The starting design was a 122-residue nanobody modelled against a TnsA endonuclease N-terminal domain-containing protein from Methylophaga, lying mainly across the target's strands and loops.

Target sequence: MSEPARSIHKKGRKNVIGSFMSAKMQVLVEWESQIERDFMYYLEFDDDVRGYTSQPIRYRYTREDKYKYHFPDFEIFRYSTPKRKFVEIKPLHVTKKTEFIEKTAAIKAQMHTDGFDYSVVTDSQ

Starting nanobody: QVQLVETGGGLVQAGGSLRLSCAASGNGLRIGVMGWYRQAPGKQRELVAAIDNPRIIQYADSVQGRFTISRDNAKNAVYLQMNSLTPEDTAVYFCNANIRPIGDKRPRDIYWGQGTQVTVSS

Predicted starting complex, target first:
């Protein structure tokens, strides 16, 4: 009920399901889409990335005077900045939709208040 | 109910030291990132230090070399040893942690303590 993203990743989609051993995290990491896999490889080989965690938290934020919950795809620890950074991965076309833009702004506002950094990474980059 | 309880704040002379402690109350917890944040009046809350298993440790540039974060997993506790304090370190310090019950399949929630005041006088 409060874990909708997991069931989506477990559906028999055409996306490849696989794993690799992360040297940075010293654990086996699993991925359920090519976008997720490619981003994990980027994190693994980016010298500025000290470490990362997939599906790190359920994050509460306020929108229209109500509490909402968001599930960032990753938390990233970088050498170049002490801020904790959370990342959402979305296809570029989704990032253009009004609802997504407004949701993202609300999440960023709460993250800013808490001293966190939040960004969206697209598949066109 | 899970609560984070900070102790160790107070008033100290410049150049002095304080040790902050924070423990999560409750049994059967899976705790990820733990950390310390601070907020001075009129300023943004900022990371001071964070620690995660397996041994990711991060410090704000302004405290590097003066502050040390450590963690006791058996006590679900995180500590901040603060040395060579200056008046610019004056702030409310907040403990934070990513926590879920053991056996829960959901991602962790972020918990914050109520904060403890650290005041450094010249």
């Amino acid at each position: 009920m409060s874990e909708p993203a997991r069931s989506i990743h477990k559906k028999g989609r055409k996306n490849v399901i696989g794993s690799f051993m992360s040297a940075k995290m010293q654990v086996l990491v699993e991925w359920e889409s090519q976008i997720e896999r490619d981003f994990m490889y980027y994190l693994e080989f980016d010298d500025d990335v000290r470490g990362y965690t997939s599906q790190p938290i359920r994050y509460r934020y306020t929108r229209e005077d109500k509490y909402k919950y968001h599930f960032p795809d990753f938390e990233i620890f970088r050498y170049s900045t002490p801020k904790r950074k959370f990342v959402e991965i979305k296809p570029l076309h989704v990032t253009k939709k009004t609802e997504f833009i407004e949701k993202t702004a609300a999440i960023k506002a709460q993250m800013h208040t808490d001293g966190f950094d939040y960004s969206v990474v697209t598949d066109s980059q | 109910q899970v609560q984070l309880v900070e102790t160790g704040g107070g008033l100290v002379q410049a150049g002095g030291s304080l040790r902050l402690s924070c423990a999560a109350s409750g049994n059967g917890l899976r705790i990820g990132v733990m950390g310390w944040y601070r907020q001075a009046p009129g300023k943004q809350r900022e990371l001071v230090a964070a620690i995660d298993n397996p041994r990711i440790i991060q410090y704000a540039d302004s405290v590097q070399g003066r502050f040390t974060i450590s963690r006791d997993n058996a006590k679900n506790a995180v500590y901040l040893q603060m040395n060579s304090l200056t008046p610019e370190d004056t702030a409310v310090y907040f403990c934070n942690a990513n926590i879920r019950p053991i056996g829960d399949k959901r991602p962790r929630d972020i918990y914050w303590g109520q904060g403890t005041q650290v005041t450094v006088s010249s």

Every structure and every effect on binding reported here came from computation, not experiment. Residues are numbered sequentially along each chain, without an antibody numbering scheme.

V33 of the binder's CDR1 and I56 and Q58 of its CDR2 gathered around target F77. In CDR3, N96 and N98 hydrogen-bonded to target R84, while the R108 backbone and D109 side chain engaged target R58. Binder P107 rested on target I57 and F71, and binder I110 on target I57, Y59 and F116. The framework also took part, with Y37 and W112 against target F116, Q44 at target H112 and L47 on target P82. This design was the initial baseline, and a step's mutations were kept only if they improved on the baseline of the time.

The first step, D52L/Q58N in CDR2, was predicted to be helpful. Binder D52 had only grazed target T53 and F77, whereas leucine settled against the F77 ring, a surface better suited to a hydrocarbon than to a carboxylate. The shorter amide at binder position 58 left target F77 and the backbone of R78 and T81, and instead hydrogen-bonded to target R50 and the P82 backbone. Binder R55 also gained a hydrogen bond to target Q26. Neither mutation was tested alone, and both entered the baseline.

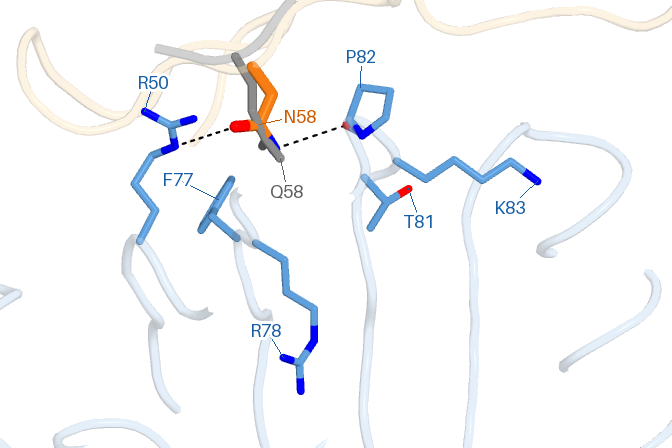
Q58N is shown with the old side chain in gray, the new one in orange and target residues, including R50, F77 and P82, in blue. Each close-up shows one of several predicted models, with close polar atoms joined by dashes; the discussion ignores those that don't recur across predictions.

P107D/I110V in CDR3 was expected to hurt. Aspartate at position 107 kept the contact with target F71 but lost target I57, and the smaller valine at 110 no longer reached target Y59. Both mutations thinned the cover over a hydrophobic patch, so either could have been responsible.

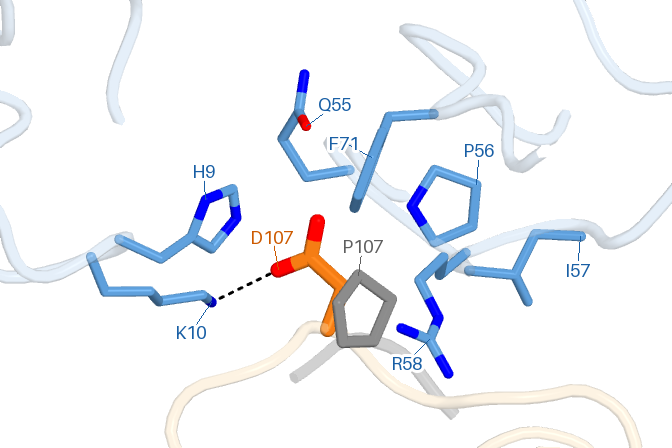
P107D is shown among target residues including I57, R58 and F71.

A50G/L52R/Y59L was predicted to be very harmful. In the baseline, binder A50 lay against target R84, binder L52 lay against target F77, and binder Y59 just brushed target P82. The mutant could not be placed reliably on the target, leaving no new contacts to interpret. A long, charged arginine may have fitted poorly where leucine had been, but the other two mutations could not be excluded.

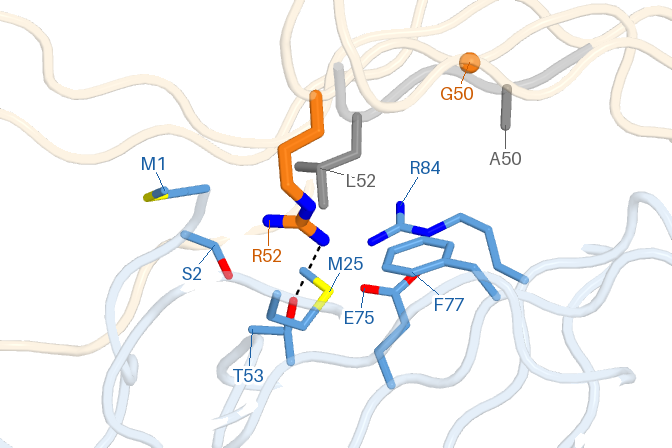
L52R and A50G appear with target residues including T53, E75, F77 and R84.

The single mutation I56A was expected to hurt badly. Isoleucine had spanned target M25, R50 and F77, of which alanine reached only F77. Binder N58 and W112 also lost contacts, with target P82 and D114 respectively. New contacts from binder L52 to target M25 and from binder N98 to target E75 did not compensate, suggesting that position 56 needed more than a methyl group to fill its site.

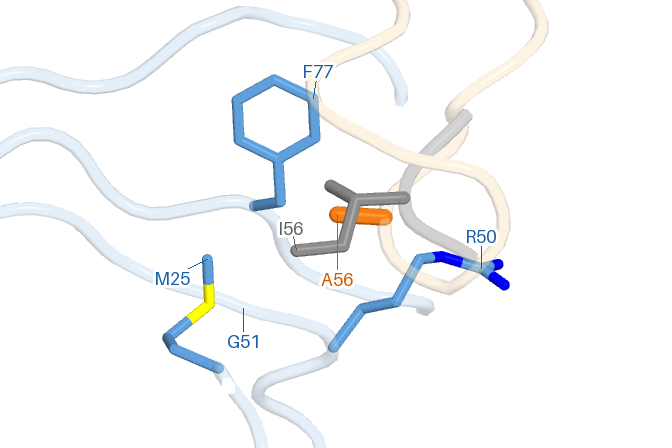
I56A is drawn beside target M25, R50, G51 and F77.

In CDR1, V33M was predicted to do substantial harm. Methionine touched target F77 and R84, just as valine had, so the contacts did not explain the result. One possibility is that a long, flexible side chain was harder to accommodate here than a compact, branched one.

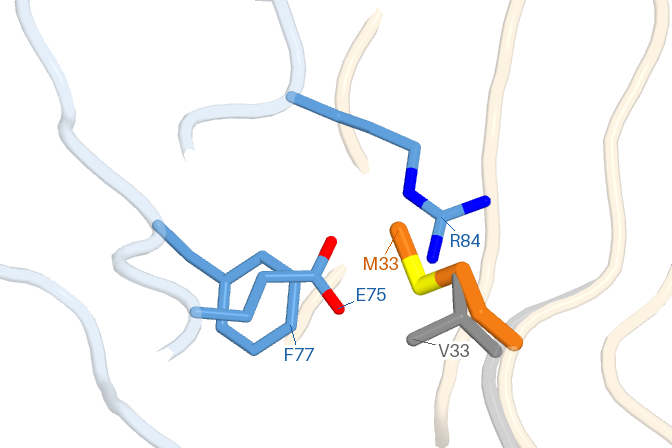
Target E75, F77 and R84 are shown around V33M.

The next step, V33T/I56V/I102A, was expected to help. Threonine, which resembles valine in shape, preserved the packing against target F77 and R84 and added a hydrogen bond to target E75. Valine at binder position 56 retained target M25, R50 and F77, as alanine had failed to do, and also met target G51. Binder position 102 made no lasting contact before or after. Nearby, binder N58 shifted toward target F77 and the R78 and T81 backbone, giving up its hydrogen bond to target P82, and binder R55 lost its bond to target Q26. The fit at positions 33 and 56 offered a plausible explanation, though no mutation was isolated. All three were carried forward.

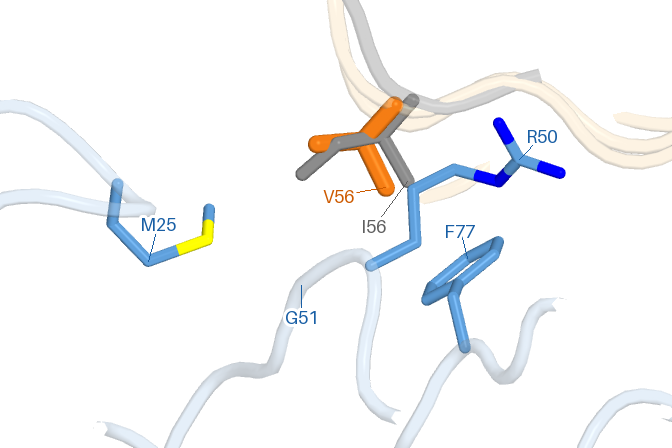
I56V is shown with target M25, R50, G51 and F77.

Against this new baseline, N53R/Y59H/N96D was predicted to be harmless but of no benefit. Arginine turned a glancing contact with target M25 into packing and a hydrogen bond to its backbone. Aspartate converted the hydrogen bond with target R84 into a salt bridge, and histidine, like tyrosine before it, hardly reached target P82. The cost of removing water from the new charges may have offset the added interactions, and the mutations were not kept.

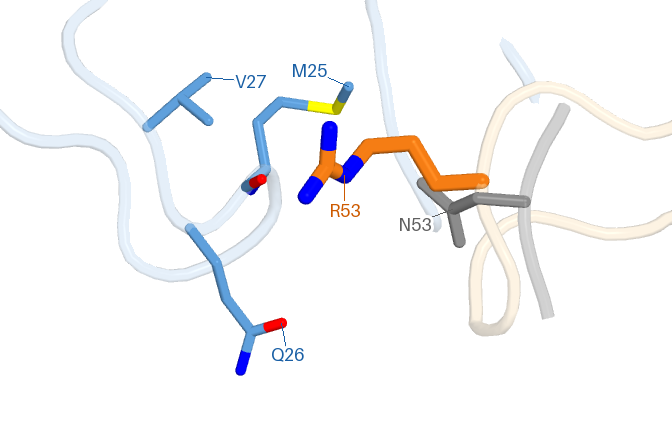
N53R appears next to target M25, Q26 and V27.

V56Y/I57W was expected to hurt severely. Binder V56 had nestled among target M25, R50, G51 and F77, while the backbone of binder I57 hydrogen-bonded to target R50. With the two aromatics in place, modelling found no trustworthy arrangement of the complex. Their bulk may have kept CDR2 from approaching the target, although the blame could not be divided between them.

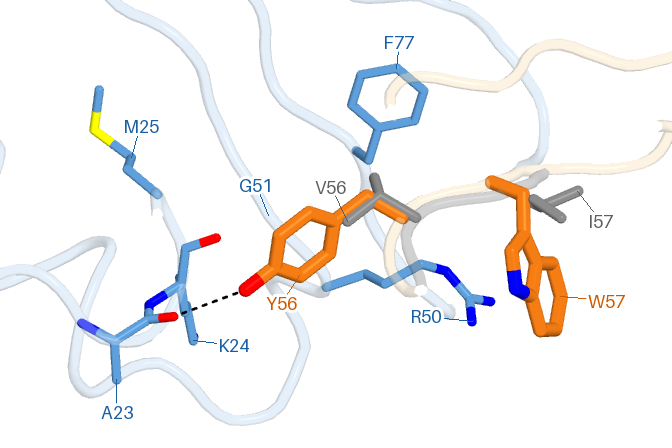
V56Y and I57W are drawn with target residues including M25, R50, G51 and F77.

I110L was predicted to be neutral and was not retained. Leucine stayed on target Y59 and F116 while losing target I57, and binder N58 regained its hydrogen bond to the target P82 backbone. The site apparently tolerated different branching when size and hydrophobicity were preserved.

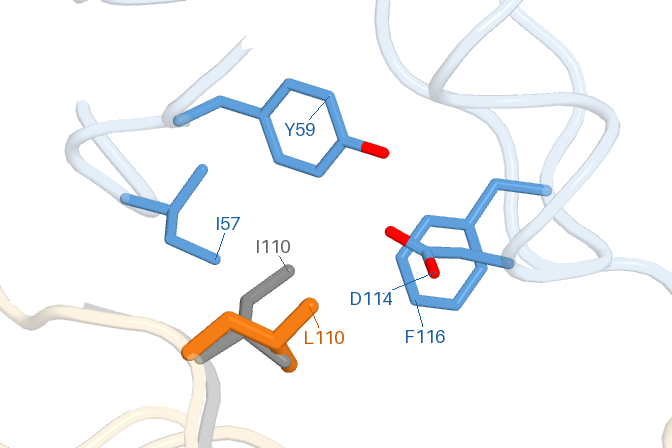
I110L is shown beside target I57, Y59, D114 and F116.

The binder mutation Y59S was expected neither to help nor to hurt, and the baseline stood. Both side chains made only marginal contact with target P82. That a whole aromatic ring could be removed so easily suggested that this position contributed little to the interface.

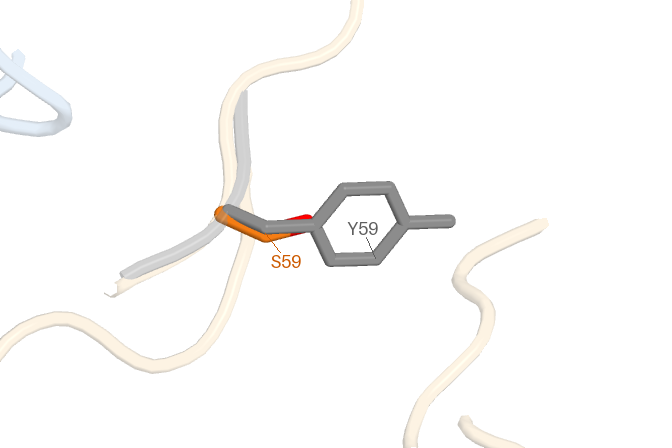
Y59S is shown on the binder, with no target residue near enough to be drawn.

N58F/R106S/D109E was predicted to be harmful. Phenylalanine lay against target F77 and R78 but could not reproduce the asparagine's hydrogen bonds to target R50 and the R78 and T81 backbone. Serine removed a positive charge from beside target R58, and glutamate maintained the salt bridge to that residue. Binder P107 lost target F71, while binder R30 and R100 gained contacts near the target's N-terminus. The lost hydrogen bonds and CDR3 packing were both possible causes, which this step could not separate.

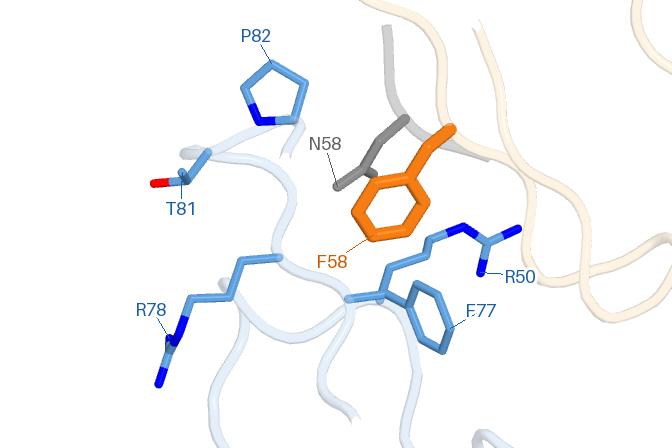
N58F appears with target R50, F77, R78, T81 and P82.

On its own, I110Q was expected to hurt. Glutamine kept target F116 and formed a hydrogen bond to target D114, but it gave up target I57 and Y59. Binder N98 also lost its hydrogen bonds to target E75 and R84. Together with the tolerance for leucine, this implied that position 110 needed hydrophobic bulk, for which a new polar contact was a poor substitute.

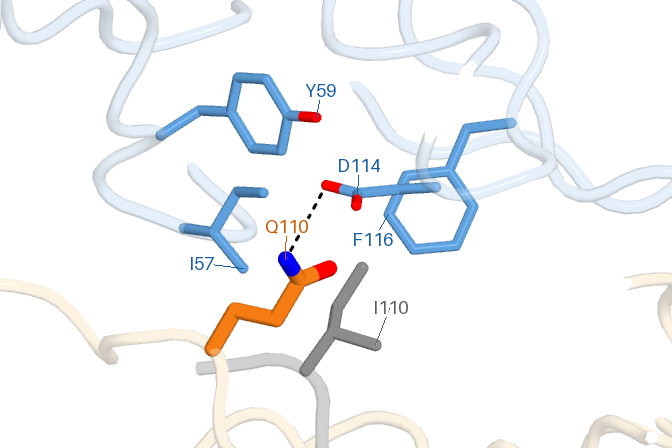
Target I57, Y59, D114 and F116 are drawn around I110Q.

A50F/R55S/P107V was predicted to be strongly harmful. Phenylalanine reached target F77 in addition to R84, while binder T33 and N58 lost their contacts with F77 and binder V56 lost target G51. The large ring may therefore have displaced its neighbours. However, serine also abandoned target Q26, and valine at 107 exchanged target I57 for R58, so the damage may have had several sources.

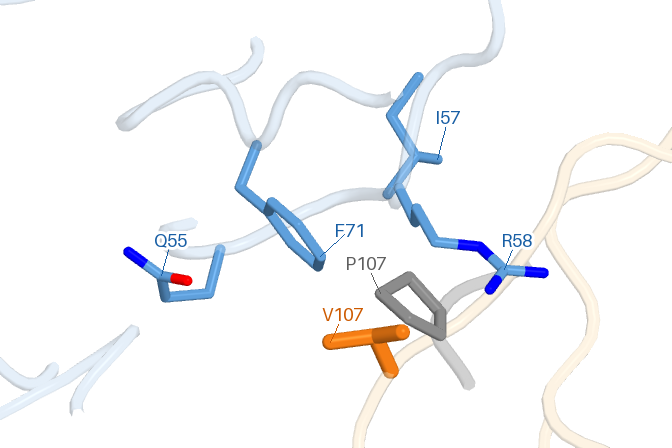
P107V is shown with target Q55, I57, R58 and F71.

N58L was predicted to be harmless, though it brought no gain and was set aside. Leucine replaced the asparagine's hydrogen bonds with packing against target F77, K83 and R84, and binder L47 lost touch with target P82. Those hydrogen bonds thus seemed replaceable by suitable nonpolar contact, which cautioned against attributing the earlier N58F/R106S/D109E result to their loss alone.

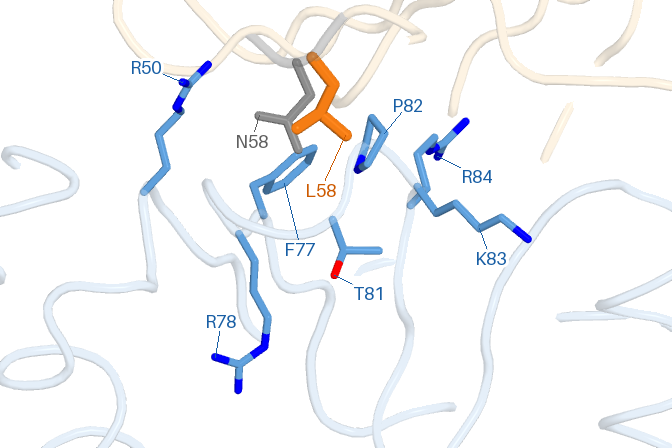
N58L is drawn among target residues including F77, P82, K83 and R84.

Little change was expected from N98S, which likewise was not kept. Serine retained the hydrogen bond to target R84 but lost the one to target E75 and the packing on target I57. Of these three partners, R84 appeared to matter most.

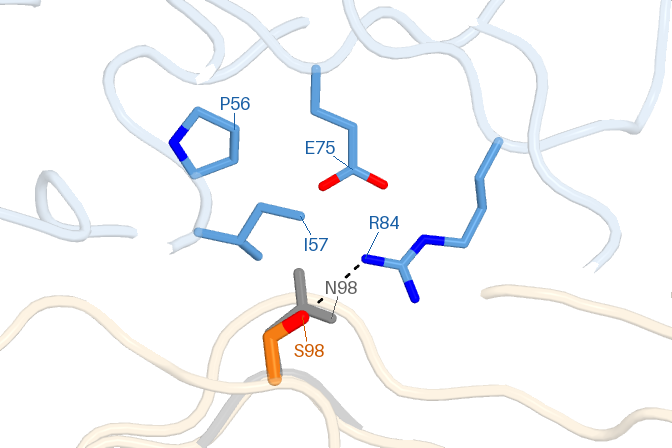
N98S appears beside target P56, I57, E75 and R84.

At the same position, N98D was predicted to be helpful and was adopted. Aspartate, nearly identical to asparagine in shape, stayed against target I57 and turned the hydrogen bond with target R84 into a salt bridge. It also placed a negative charge near target E75, formerly a hydrogen-bond partner, but the attraction to the arginine presumably outweighed this repulsion. Binder N58 meanwhile traded its contacts with target F77 and T81 for a hydrogen bond to the target P82 backbone.

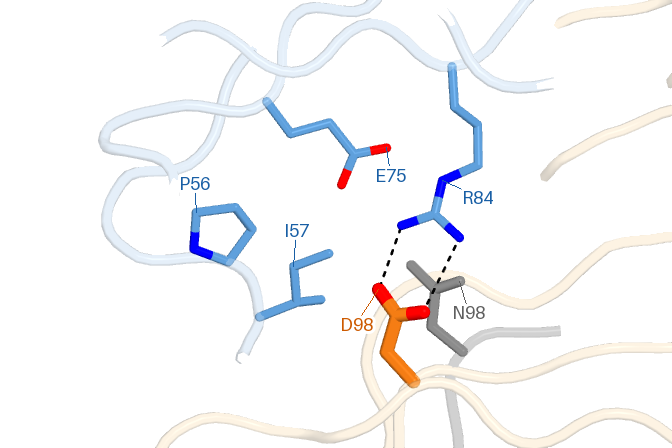
N98D appears beside target P56, I57, E75 and R84.

The best design overall therefore carried V33T/D52L/I56V/Q58N/N98D/I102A and was predicted to bind far better than the starting nanobody. Its interface was modelled with confidence, although the hydrogen bond from binder T33 to target E75 no longer appeared.

Final nanobody: QVQLVETGGGLVQAGGSLRLSCAASGNGLRIGTMGWYRQAPGKQRELVAAILNPRVINYADSVQGRFTISRDNAKNAVYLQMNSLTPEDTAVYFCNADIRPAGDKRPRDIYWGQGTQVTVSS

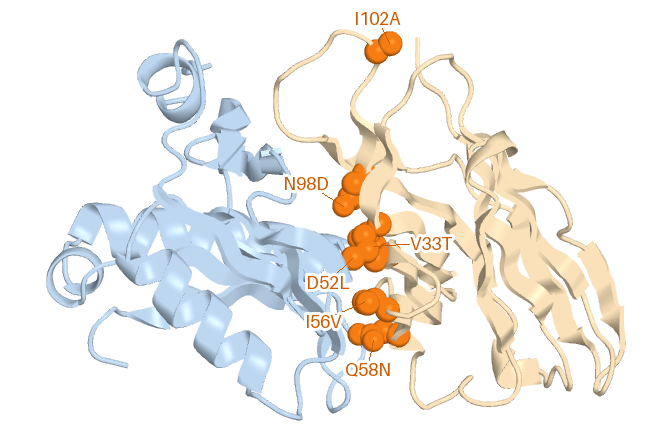
The whole final complex is shown with the target in pale blue, the binder in pale orange and the side chains that differ from the start as orange spheres.

Taken together, the predictions favored a binder that surrounded target F77 with modestly sized, uncharged side chains: threonine at 33, leucine at 52 and valine at 56, with alanine retained nearby at 50. Binder position 58 accepted asparagine or leucine, and position 59 mattered little. In CDR3 they favored aspartate at 98 opposite target R84, and isoleucine or leucine at 110 over target Y59 and F116. The best design also kept binder P107 on target I57 and F71, the backbone pairing and salt bridge with target R58, and the framework aromatics on target F116, though none of these was tested alone. The predictions argued against methionine at binder position 33, alanine at 56 and glutamine at 110, and against the combinations that put large aromatics at 50 or at 56 and 57, introduced arginine at 52, or replaced the proline at 107.